The target is an MmcQ/YjbR family DNA-binding protein from Alphaproteobacteria. Its site for the 65-residue helical minibinder studied here spans several strands and their neighbouring loops.

Target sequence: MSTKTKPKKPAPPRSPKLEKALTTVAGWCAAMPGAMLSPKMANIYHVMGKTFAILWTGKTAGLIVKTDIADMLRETYAGIGHKSHLDPRHWVFIELDSDVPLKEVHKLIQKSHALVASGLTKKQQAQLDALRAD

Starting binder sequence: MSRRRRDEERSRRFEEMLDLMVEFMETVPEEDPEEIARRFRRKYSRRFSREDLSDFFDWVGNPDQ

Predicted structure:
């Protein structure tokens, strides 16, 4: 009688470390000045209607952010790639279970928010500045 | 038109659709993703092709499951 057990090779369950990373990254995105999470779609974080981060929590746990150093990031980290439909010169996909340190992910979120915010109208930027100051 | 230019134009359309979808979701009360998608398609059917809209929603709604 050969083995009865069929090898189970579904996608492995997410590790507790990865789940904690996803929670941490979501919190960082939500904490950016003026950040809002779009309801009922992929986890799209935006400021004044402009997207600065997309968090994928399904089978591929990843974060899409805007950057002005996309090519350098992809050269530096194996976990940063082209997995998006957005312009690869300005947007990167960060695999959250990868060689990218979480400290670096935080900086990339902050830089993405700053890049996106710099493109807002002067009125919108003033509204955003008012949120930072009491 | 070269393949690179076509890919760049498609990426621009996707980024535009993303920005418009975010704005749209801020202005409508609906929380059902399918109803949101139907209303967005209706509003922007003259601006984007049916294929682009379908591809966009396949991506934003369920990219990797």
């Amino acid at each position: 009688m050969s083995t009865k057990t069929k090898p189970k090779k579904p996608a492995p369950p997410r590790s507790p470390k990865l789940e904690k990373a996803l929670t941490t990254v979501a919190g960082w995105c939500a904490a950016m000045p003026g950040a809002m999470l779009s309801p009922k779609m992929a986890n799209i974080y935006h400021v004044m209607g402009k997207t600065f981060a997309i968090l994928w929590t399904g089978k591929t746990a990843g974060l899409i952010v805007k950057t002005d150093i996309a090519d350098m990031l992809r050269e530096t980290y194996a976990g940063i790639g082209h997995k998006s439909h957005l312009d690869p010169r300005h947007w990167v996909f960060i695999e959250l279970d990868s060689d990218v340190p979480l400290k670096e992910v935080h900086k990339l979120i902050q830089k993405s928010h700053a890049l996106v915010a710099s493109g807002l109208t002067k009125k919108q930027q003033a509204q955003l500045d008012a949120l930072r100051a009491d | 038109m070269s393949r690179r230019r076509r890919d760049e134009e498609r990426s621009r359309r996707f980024e535009e659709m993303l920005d418009l979808m975010v704005e749209f979701m801020e202005t409508v009360p609906e929380e059902d993703p399918e109803e949101i998608a139907r209303r967005f398609r209706r509003k922007y059917s003259r601006r984007f092709s049916r294929e682009d809209l379908s591809d966009f929603f396949d991506w934003v709604g369920n990219p990797d499951q």

All structures and outcomes here are computed from models of the interface, not measured. Each mutant is compared with the template, the best design up to that point.

## Leu18 and Asp19

In the binder's first helix, Leu18 rests against target Thr51, Ile54 and Leu86, while Asp19 grazes target Gly49, Lys50 and Thr51. What follows from p.Leu18Phe with p.Asp19Gly?

Predicted binding is much weaker, and the mutant cannot be placed reliably on the target. The ring may crowd leucine's niche, or glycine may loosen the helix.

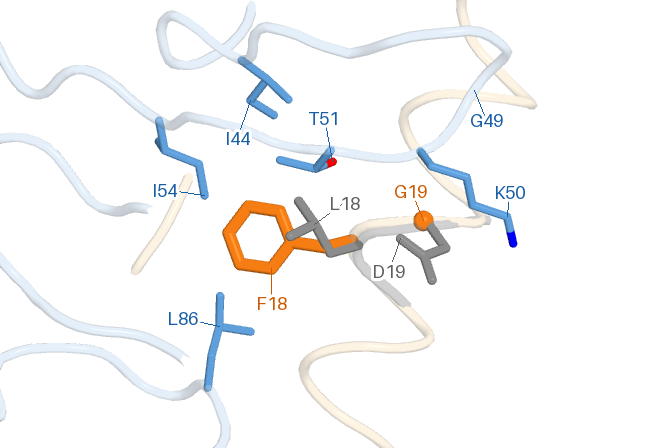
Binder p.Leu18Phe and p.Asp19Gly are overlaid on the template's pose near target Lys50, Thr51, Ile54 and Leu86, with old side chains gray, new ones orange and target residues blue. The close-ups each come from a single predicted structure, whose polar contacts are dashed; the description keeps to bonds found in a majority of the models.

## Arg10 and Phe14

Two first-helix residues meet target His85: Arg10 hydrogen-bonds to it and Phe14 lies against it. How does the binder respond to p.Arg10Met and p.Phe14Leu?

It is predicted to bind far more weakly, with no dependable bound arrangement. Methionine cannot replace arginine's hydrogen bond and leucine lacks an aromatic face, so either could loosen the hold on His85.

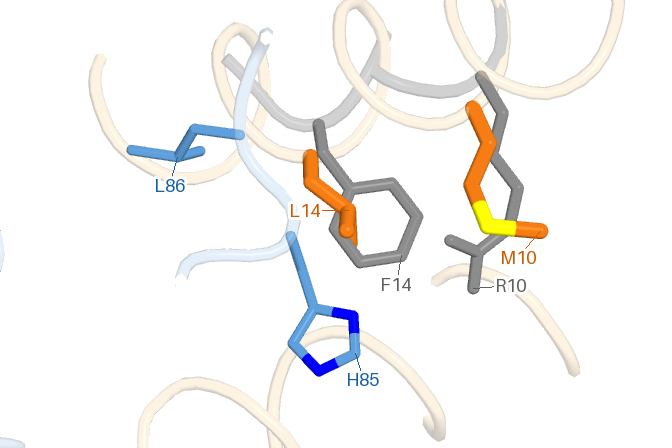
Binder p.Arg10Met and p.Phe14Leu appear beside target His85 and Leu86.

## Arg10 alone

What if only Arg10, the hydrogen-bond partner of target His85, changes, through p.Arg10Phe?

Predicted binding is weaker. Phe10 hardly reaches His85, and binder Trp59 loses contact with target Leu86, although binder Asp19 gains a hydrogen bond to the target's Thr51 backbone. The missing bond to His85 is the likely cost.

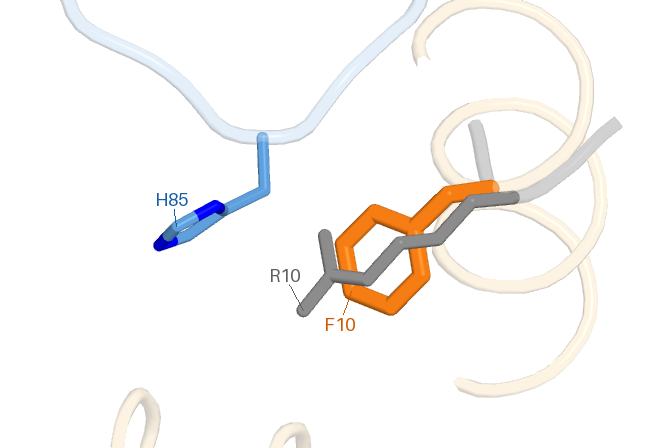
Binder p.Arg10Phe is shown with target His85.

## Ser11 and Glu26

On the first helix, Ser11 hydrogen-bonds to the target's His85 backbone and touches its Leu86 and Asp87. Binder Glu26 leans on and hydrogen-bonds to target His46. What do p.Ser11Ala and p.Glu26Arg do?

Predicted binding stays about the same. Ala11 keeps the packing without the hydrogen bond, and Arg26 only brushes His46. Neither bond appears essential, and the template is retained.

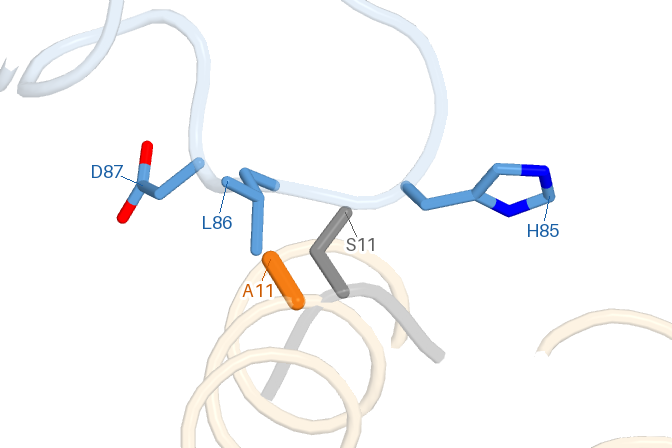
Binder p.Ser11Ala, one of the pair, sits by target His85, Leu86 and Asp87.

## Ser11 alone

How does p.Ser11Ala fare by itself, removing the hydroxyl that bonds to the target's His85 backbone?

The mutant is predicted to bind about as tightly as the template and is not adopted. Ala11 still meets target Leu86 and Asp87. Binder Glu26 shifts its hydrogen bond from target His46 to Ser38, while binder Val22 and Trp59 gain contact with target Ile44 and Ser84, respectively. A small side chain seems sufficient at position 11.

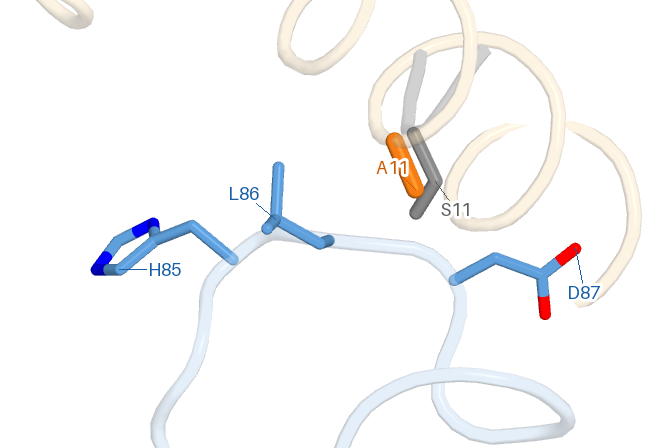
The single binder substitution p.Ser11Ala is drawn with target His85, Leu86 and Asp87.

## Glu26 and Val60

Binder Glu26 bonds to target His46, while Val60, in the third helix, skims target Met41, Ala42, Ile44 and Trp56. What comes of p.Glu26Asp with p.Val60Ile?

Predicted binding is stronger, and this mutant becomes the template. Ile60 settles against target Ala42, Ile44, Ile54 and Trp56. Asp26 only grazes target Ser38 and His46, and binder Met21 loses contact with target Met41. Isoleucine's extra carbon probably fills hydrophobic space, though neither substitution is tested alone.

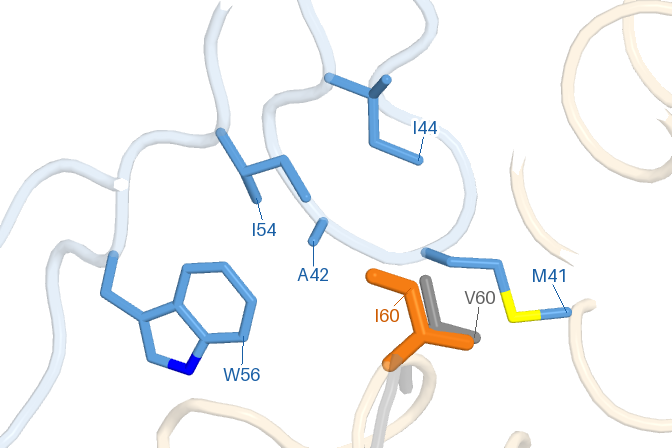
Binder p.Val60Ile lies among target Met41, Ala42, Ile44, Ile54 and Trp56.

## Leu18 and Asp26

Binder Leu18 now nestles among target Ile44, Thr51, Ile54 and Leu86, with Asp26 lightly touching target Ser38 and His46. What happens with p.Leu18Phe and p.Asp26Ile?

The mutant is predicted to bind much more weakly, and its position on the target is uncertain. Both mutants carrying Phe18 behave this way, suggesting that the ring fits poorly, although each has a second substitution.

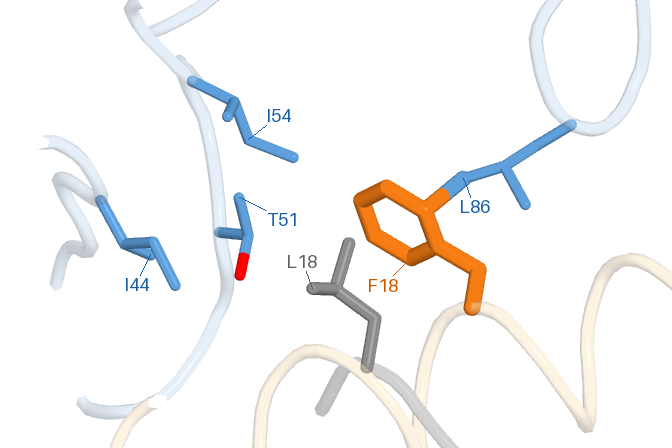
Binder p.Leu18Phe is shown with target Ile44, Thr51, Ile54 and Leu86.

## Glu15, Met25 and Ile60

In the first helix, Glu15 touches and hydrogen-bonds to target Trp91, while Met25 lies along target Ser38, Lys40 and Met41, its backbone bonding to Lys40. Binder Ile60 covers the patch around target Ile54. How do p.Glu15Phe, p.Met25Val and p.Ile60Leu play out?

Predicted binding is far weaker, and no trustworthy pose emerges. A lost hydrogen bond, valine's low helix preference or leucine's different branching could each contribute.

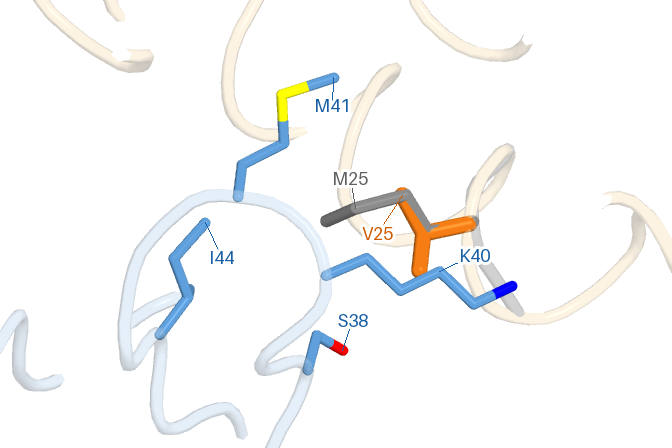
Binder p.Met25Val is overlaid on the template's pose near target Ser38, Lys40, Met41 and Ile44.

## Glu8

Early in the first helix, Glu8 makes glancing contact with target Arg89. What does reversing its charge with p.Glu8Arg do?

The mutant is predicted to bind more tightly and becomes the template. Arg8 lies against Arg89 despite their like charges, while binder Ile60 loses contact with target Ala42. Arginines can stack their flat ends, which might offset repulsion, but the contacts do not clearly explain the gain.

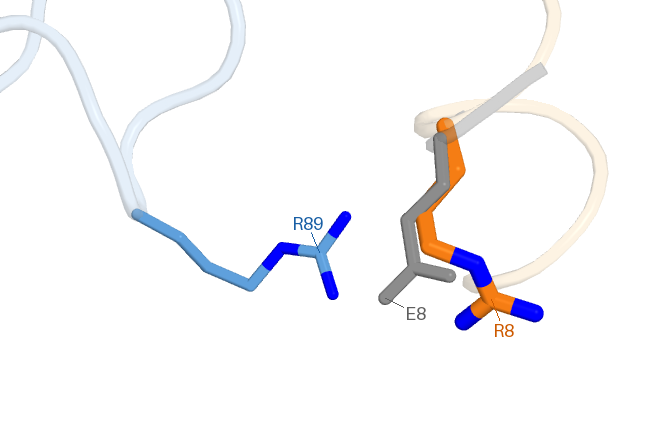
Binder p.Glu8Arg appears beside target Arg89.

## Glu31

Glu31, in the loop after the binder's first helix, just reaches target Lys40. What is the effect of p.Glu31Met?

Predicted binding is weaker. Met31 finds no lasting contact, and the backbone of binder Glu30 loses its hydrogen bond to Lys40. The negative charge may help hold this loop near the lysine.

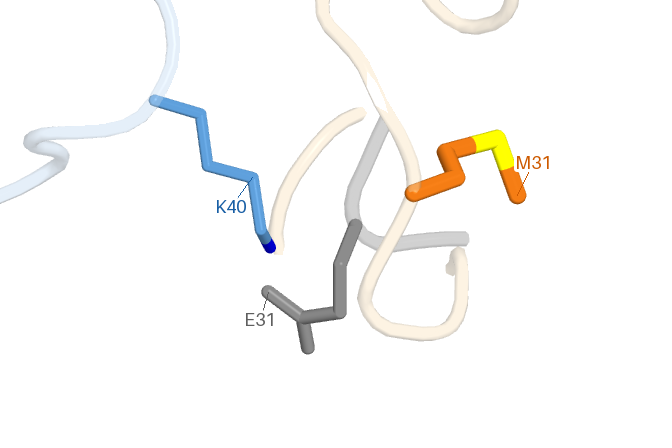
Binder p.Glu31Met is drawn with target Lys40.

## Asp19, Val22 and Met25

Along the first helix, Asp19 forms a salt bridge with target Lys50, Val22 touches target His46 and Gly49, and Met25 meets target Ser38, Lys40 and Met41. What results from p.Asp19Asn, p.Val22Ala and p.Met25Ala?

Predicted binding is stronger, and all three carry forward. Asn19 rests on target Lys50 and hydrogen-bonds to both the backbone and side chain of target Thr51. Ala22 keeps contact with His46 and gains a backbone hydrogen bond to Ser38, while Ala25 retains the packing and backbone bond with Lys40. Binder Glu23 now touches Gly49. Smaller side chains may let the helix sit closer, but the credit belongs to the set.

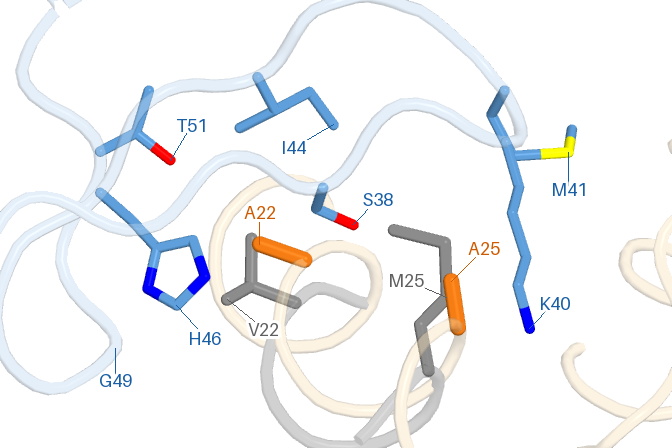
Binder p.Val22Ala and p.Met25Ala face target Ser38, Lys40, Met41, His46 and Gly49.

## Glu16 and Gly61

Neither Glu16 in the first helix nor Gly61 in the third touches the target consistently. What do p.Glu16Arg and p.Gly61Leu bring?

This mutant is predicted to bind more tightly and takes over as template. Leu61 reaches target Met41 and binder Asp64 meets target Thr60, while Arg16 has no regular partner. Leucine plausibly adds hydrophobic contact and steadies the helix, though the charge change may also matter.

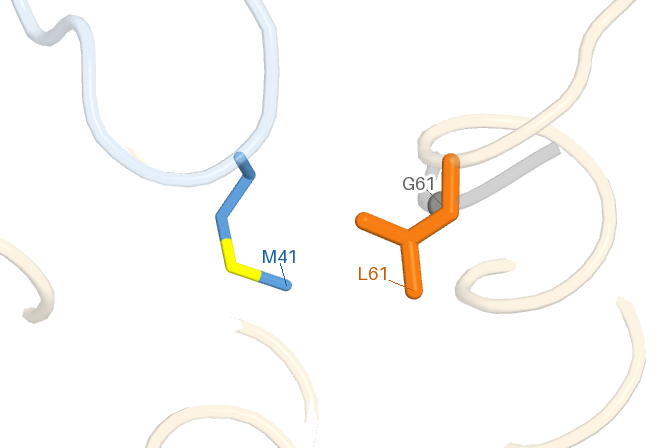
Binder p.Gly61Leu is shown next to target Met41.

## Glu15 and Ala37

Binder Glu15 lies against target Trp91, and Ala37, in the second helix, brushes target Met41. How do p.Glu15Val and p.Ala37Tyr compare?

Predicted binding is essentially unchanged, so the template stays. Val15 still touches Trp91, and Tyr37 makes no persistent contact. Among other shifts, binder Trp59 and Ile60 lose contact with target Trp56 and Ile54, respectively. Packing against Trp91 apparently needs no charge.

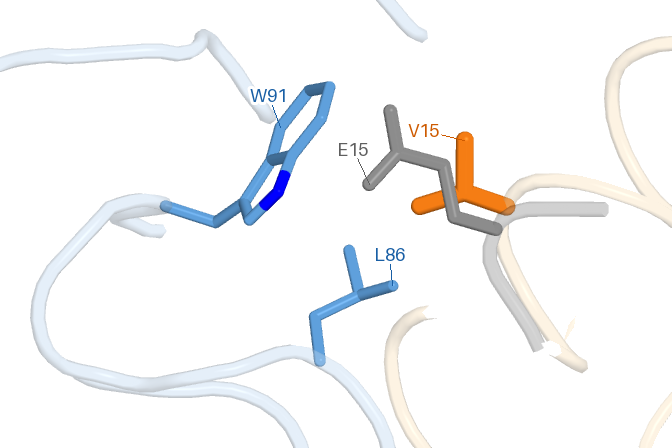
Binder p.Glu15Val appears with target Leu86 and Trp91.

## Asp26

Near the end of the first helix, Asp26 skims the target from Leu37 to Lys40. What does p.Asp26Tyr do there?

Predicted binding is much weaker. Tyr26 hydrogen-bonds to the target's Leu37 backbone and presses on its Ser38 and Pro39. However, binder Glu31 loses a salt bridge to target Lys40, and binder Ser11 its bond to target His85. Accommodating the ring may shift the binder, so that local gains cost contacts elsewhere.

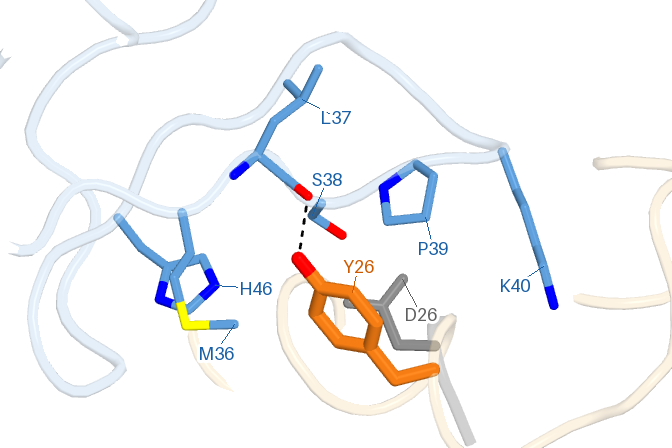
Binder p.Asp26Tyr lies beside target Leu37, Ser38, Pro39 and Lys40.

## Phe14 and Leu18

Binder Phe14 leans on target His85, and Leu18 sits among target Ile44, Thr51, Ile54 and Leu86. What follows from p.Phe14Asp with p.Leu18Ile?

The mutant is predicted to bind far more weakly. Asp14 touches and hydrogen-bonds to His85, but binder Arg10 and Ser11 lose their bonds to that residue. Ile18 keeps Ile44 and Ile54 while losing Thr51 and Leu86. Both the missing ring and the altered branching may weaken the grip on the target's His85 loop.

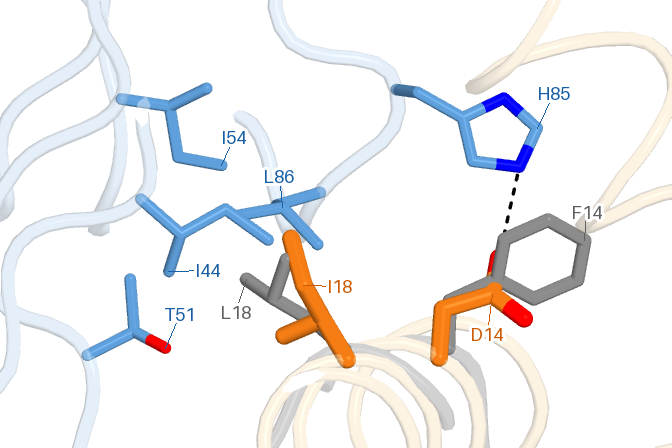
Binder p.Phe14Asp and p.Leu18Ile are drawn with target Ile44, Thr51, Ile54, His85 and Leu86.

## Ala25

Binder Ala25 touches target Lys40 and hydrogen-bonds to it through the backbone. Does adding a hydroxyl with p.Ala25Ser matter?

Predicted binding hardly moves, and the template is kept. Ser25 preserves both contacts, probably because they need little side chain. Binder Asp26 gains a hydrogen bond to target Ser38, while binder Asn19 slips off target Lys50.

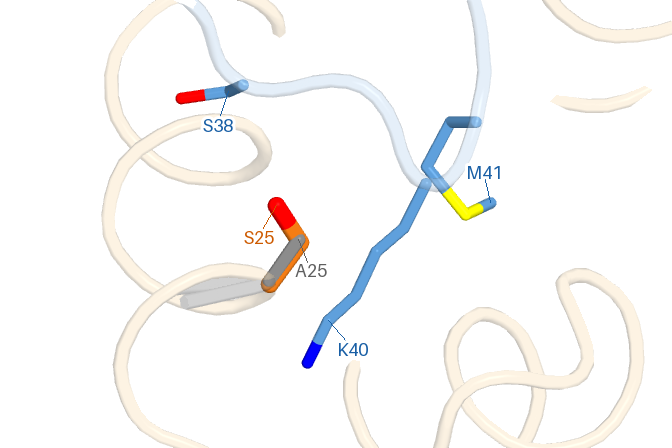
Binder p.Ala25Ser sits near target Ser38, Lys40 and Met41.

## Ile36, Phe57 and Leu61

Ile36 in the second helix and Phe57 and Leu61 in the third gather around target Met41, with Ile36 also touching target Lys40. What happens with p.Ile36Leu, p.Phe57Trp and p.Leu61Phe?

Predicted binding is much weaker. All three new residues meet Met41, but Lys40 loses its packing with binder positions 25 and 36 and its salt bridge with binder Glu31. Binder Ala22 also parts from target Ile44. Extra bulk around Met41 may pry these neighbours apart, though no single substitution can be blamed.

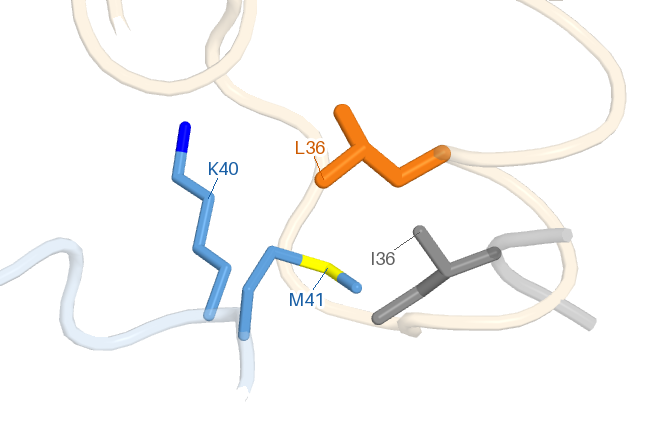
Binder p.Ile36Leu is shown with target Lys40 and Met41.

## The resulting design

The best design is the template formed when p.Glu16Arg and p.Gly61Leu join p.Glu8Arg, p.Asp19Asn, p.Val22Ala, p.Met25Ala, p.Glu26Asp and p.Val60Ile. It is predicted to bind far more tightly than the starting binder, with a confidently modelled interface.

Final binder sequence: MSRRRRDRERSRRFERMLNLMAEFADTVPEEDPEEIARRFRRKYSRRFSREDLSDFFDWILNPDQ

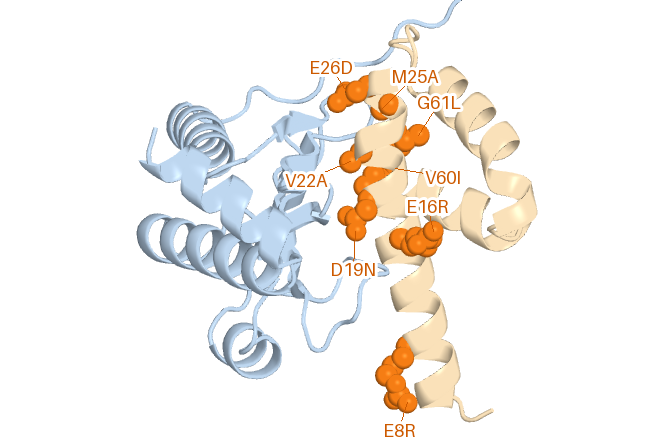
The whole final complex shows the target in pale blue and the binder in pale orange, with side chains that differ from the start as orange spheres.

## What this target wants

The predictions favor a closely fitted hydrophobic centre. Binder Leu18, Trp59 and Ile60 cover the surface around target Ile54, while binder Ile36, Phe57 and Leu61 surround target Met41.

Around that centre, they favor a hydrogen-bond donor at binder position 10 and an aromatic ring at 14 for target His85, arginine at 8 beside target Arg89, asparagine at 19 for target Thr51, and an acidic residue at 31 for target Lys40. Small residues suit binder positions 22 and 25, where the backbone makes the hydrogen bonds. Alanine at 11, valine at 15 and serine at 25 are tolerated.

The predictions argue against phenylalanine at binder position 10, tyrosine at 26 and methionine at 31. Evidence from combined substitutions also warns against replacing Phe14 or Leu18, or enlarging the side chains around target Met41.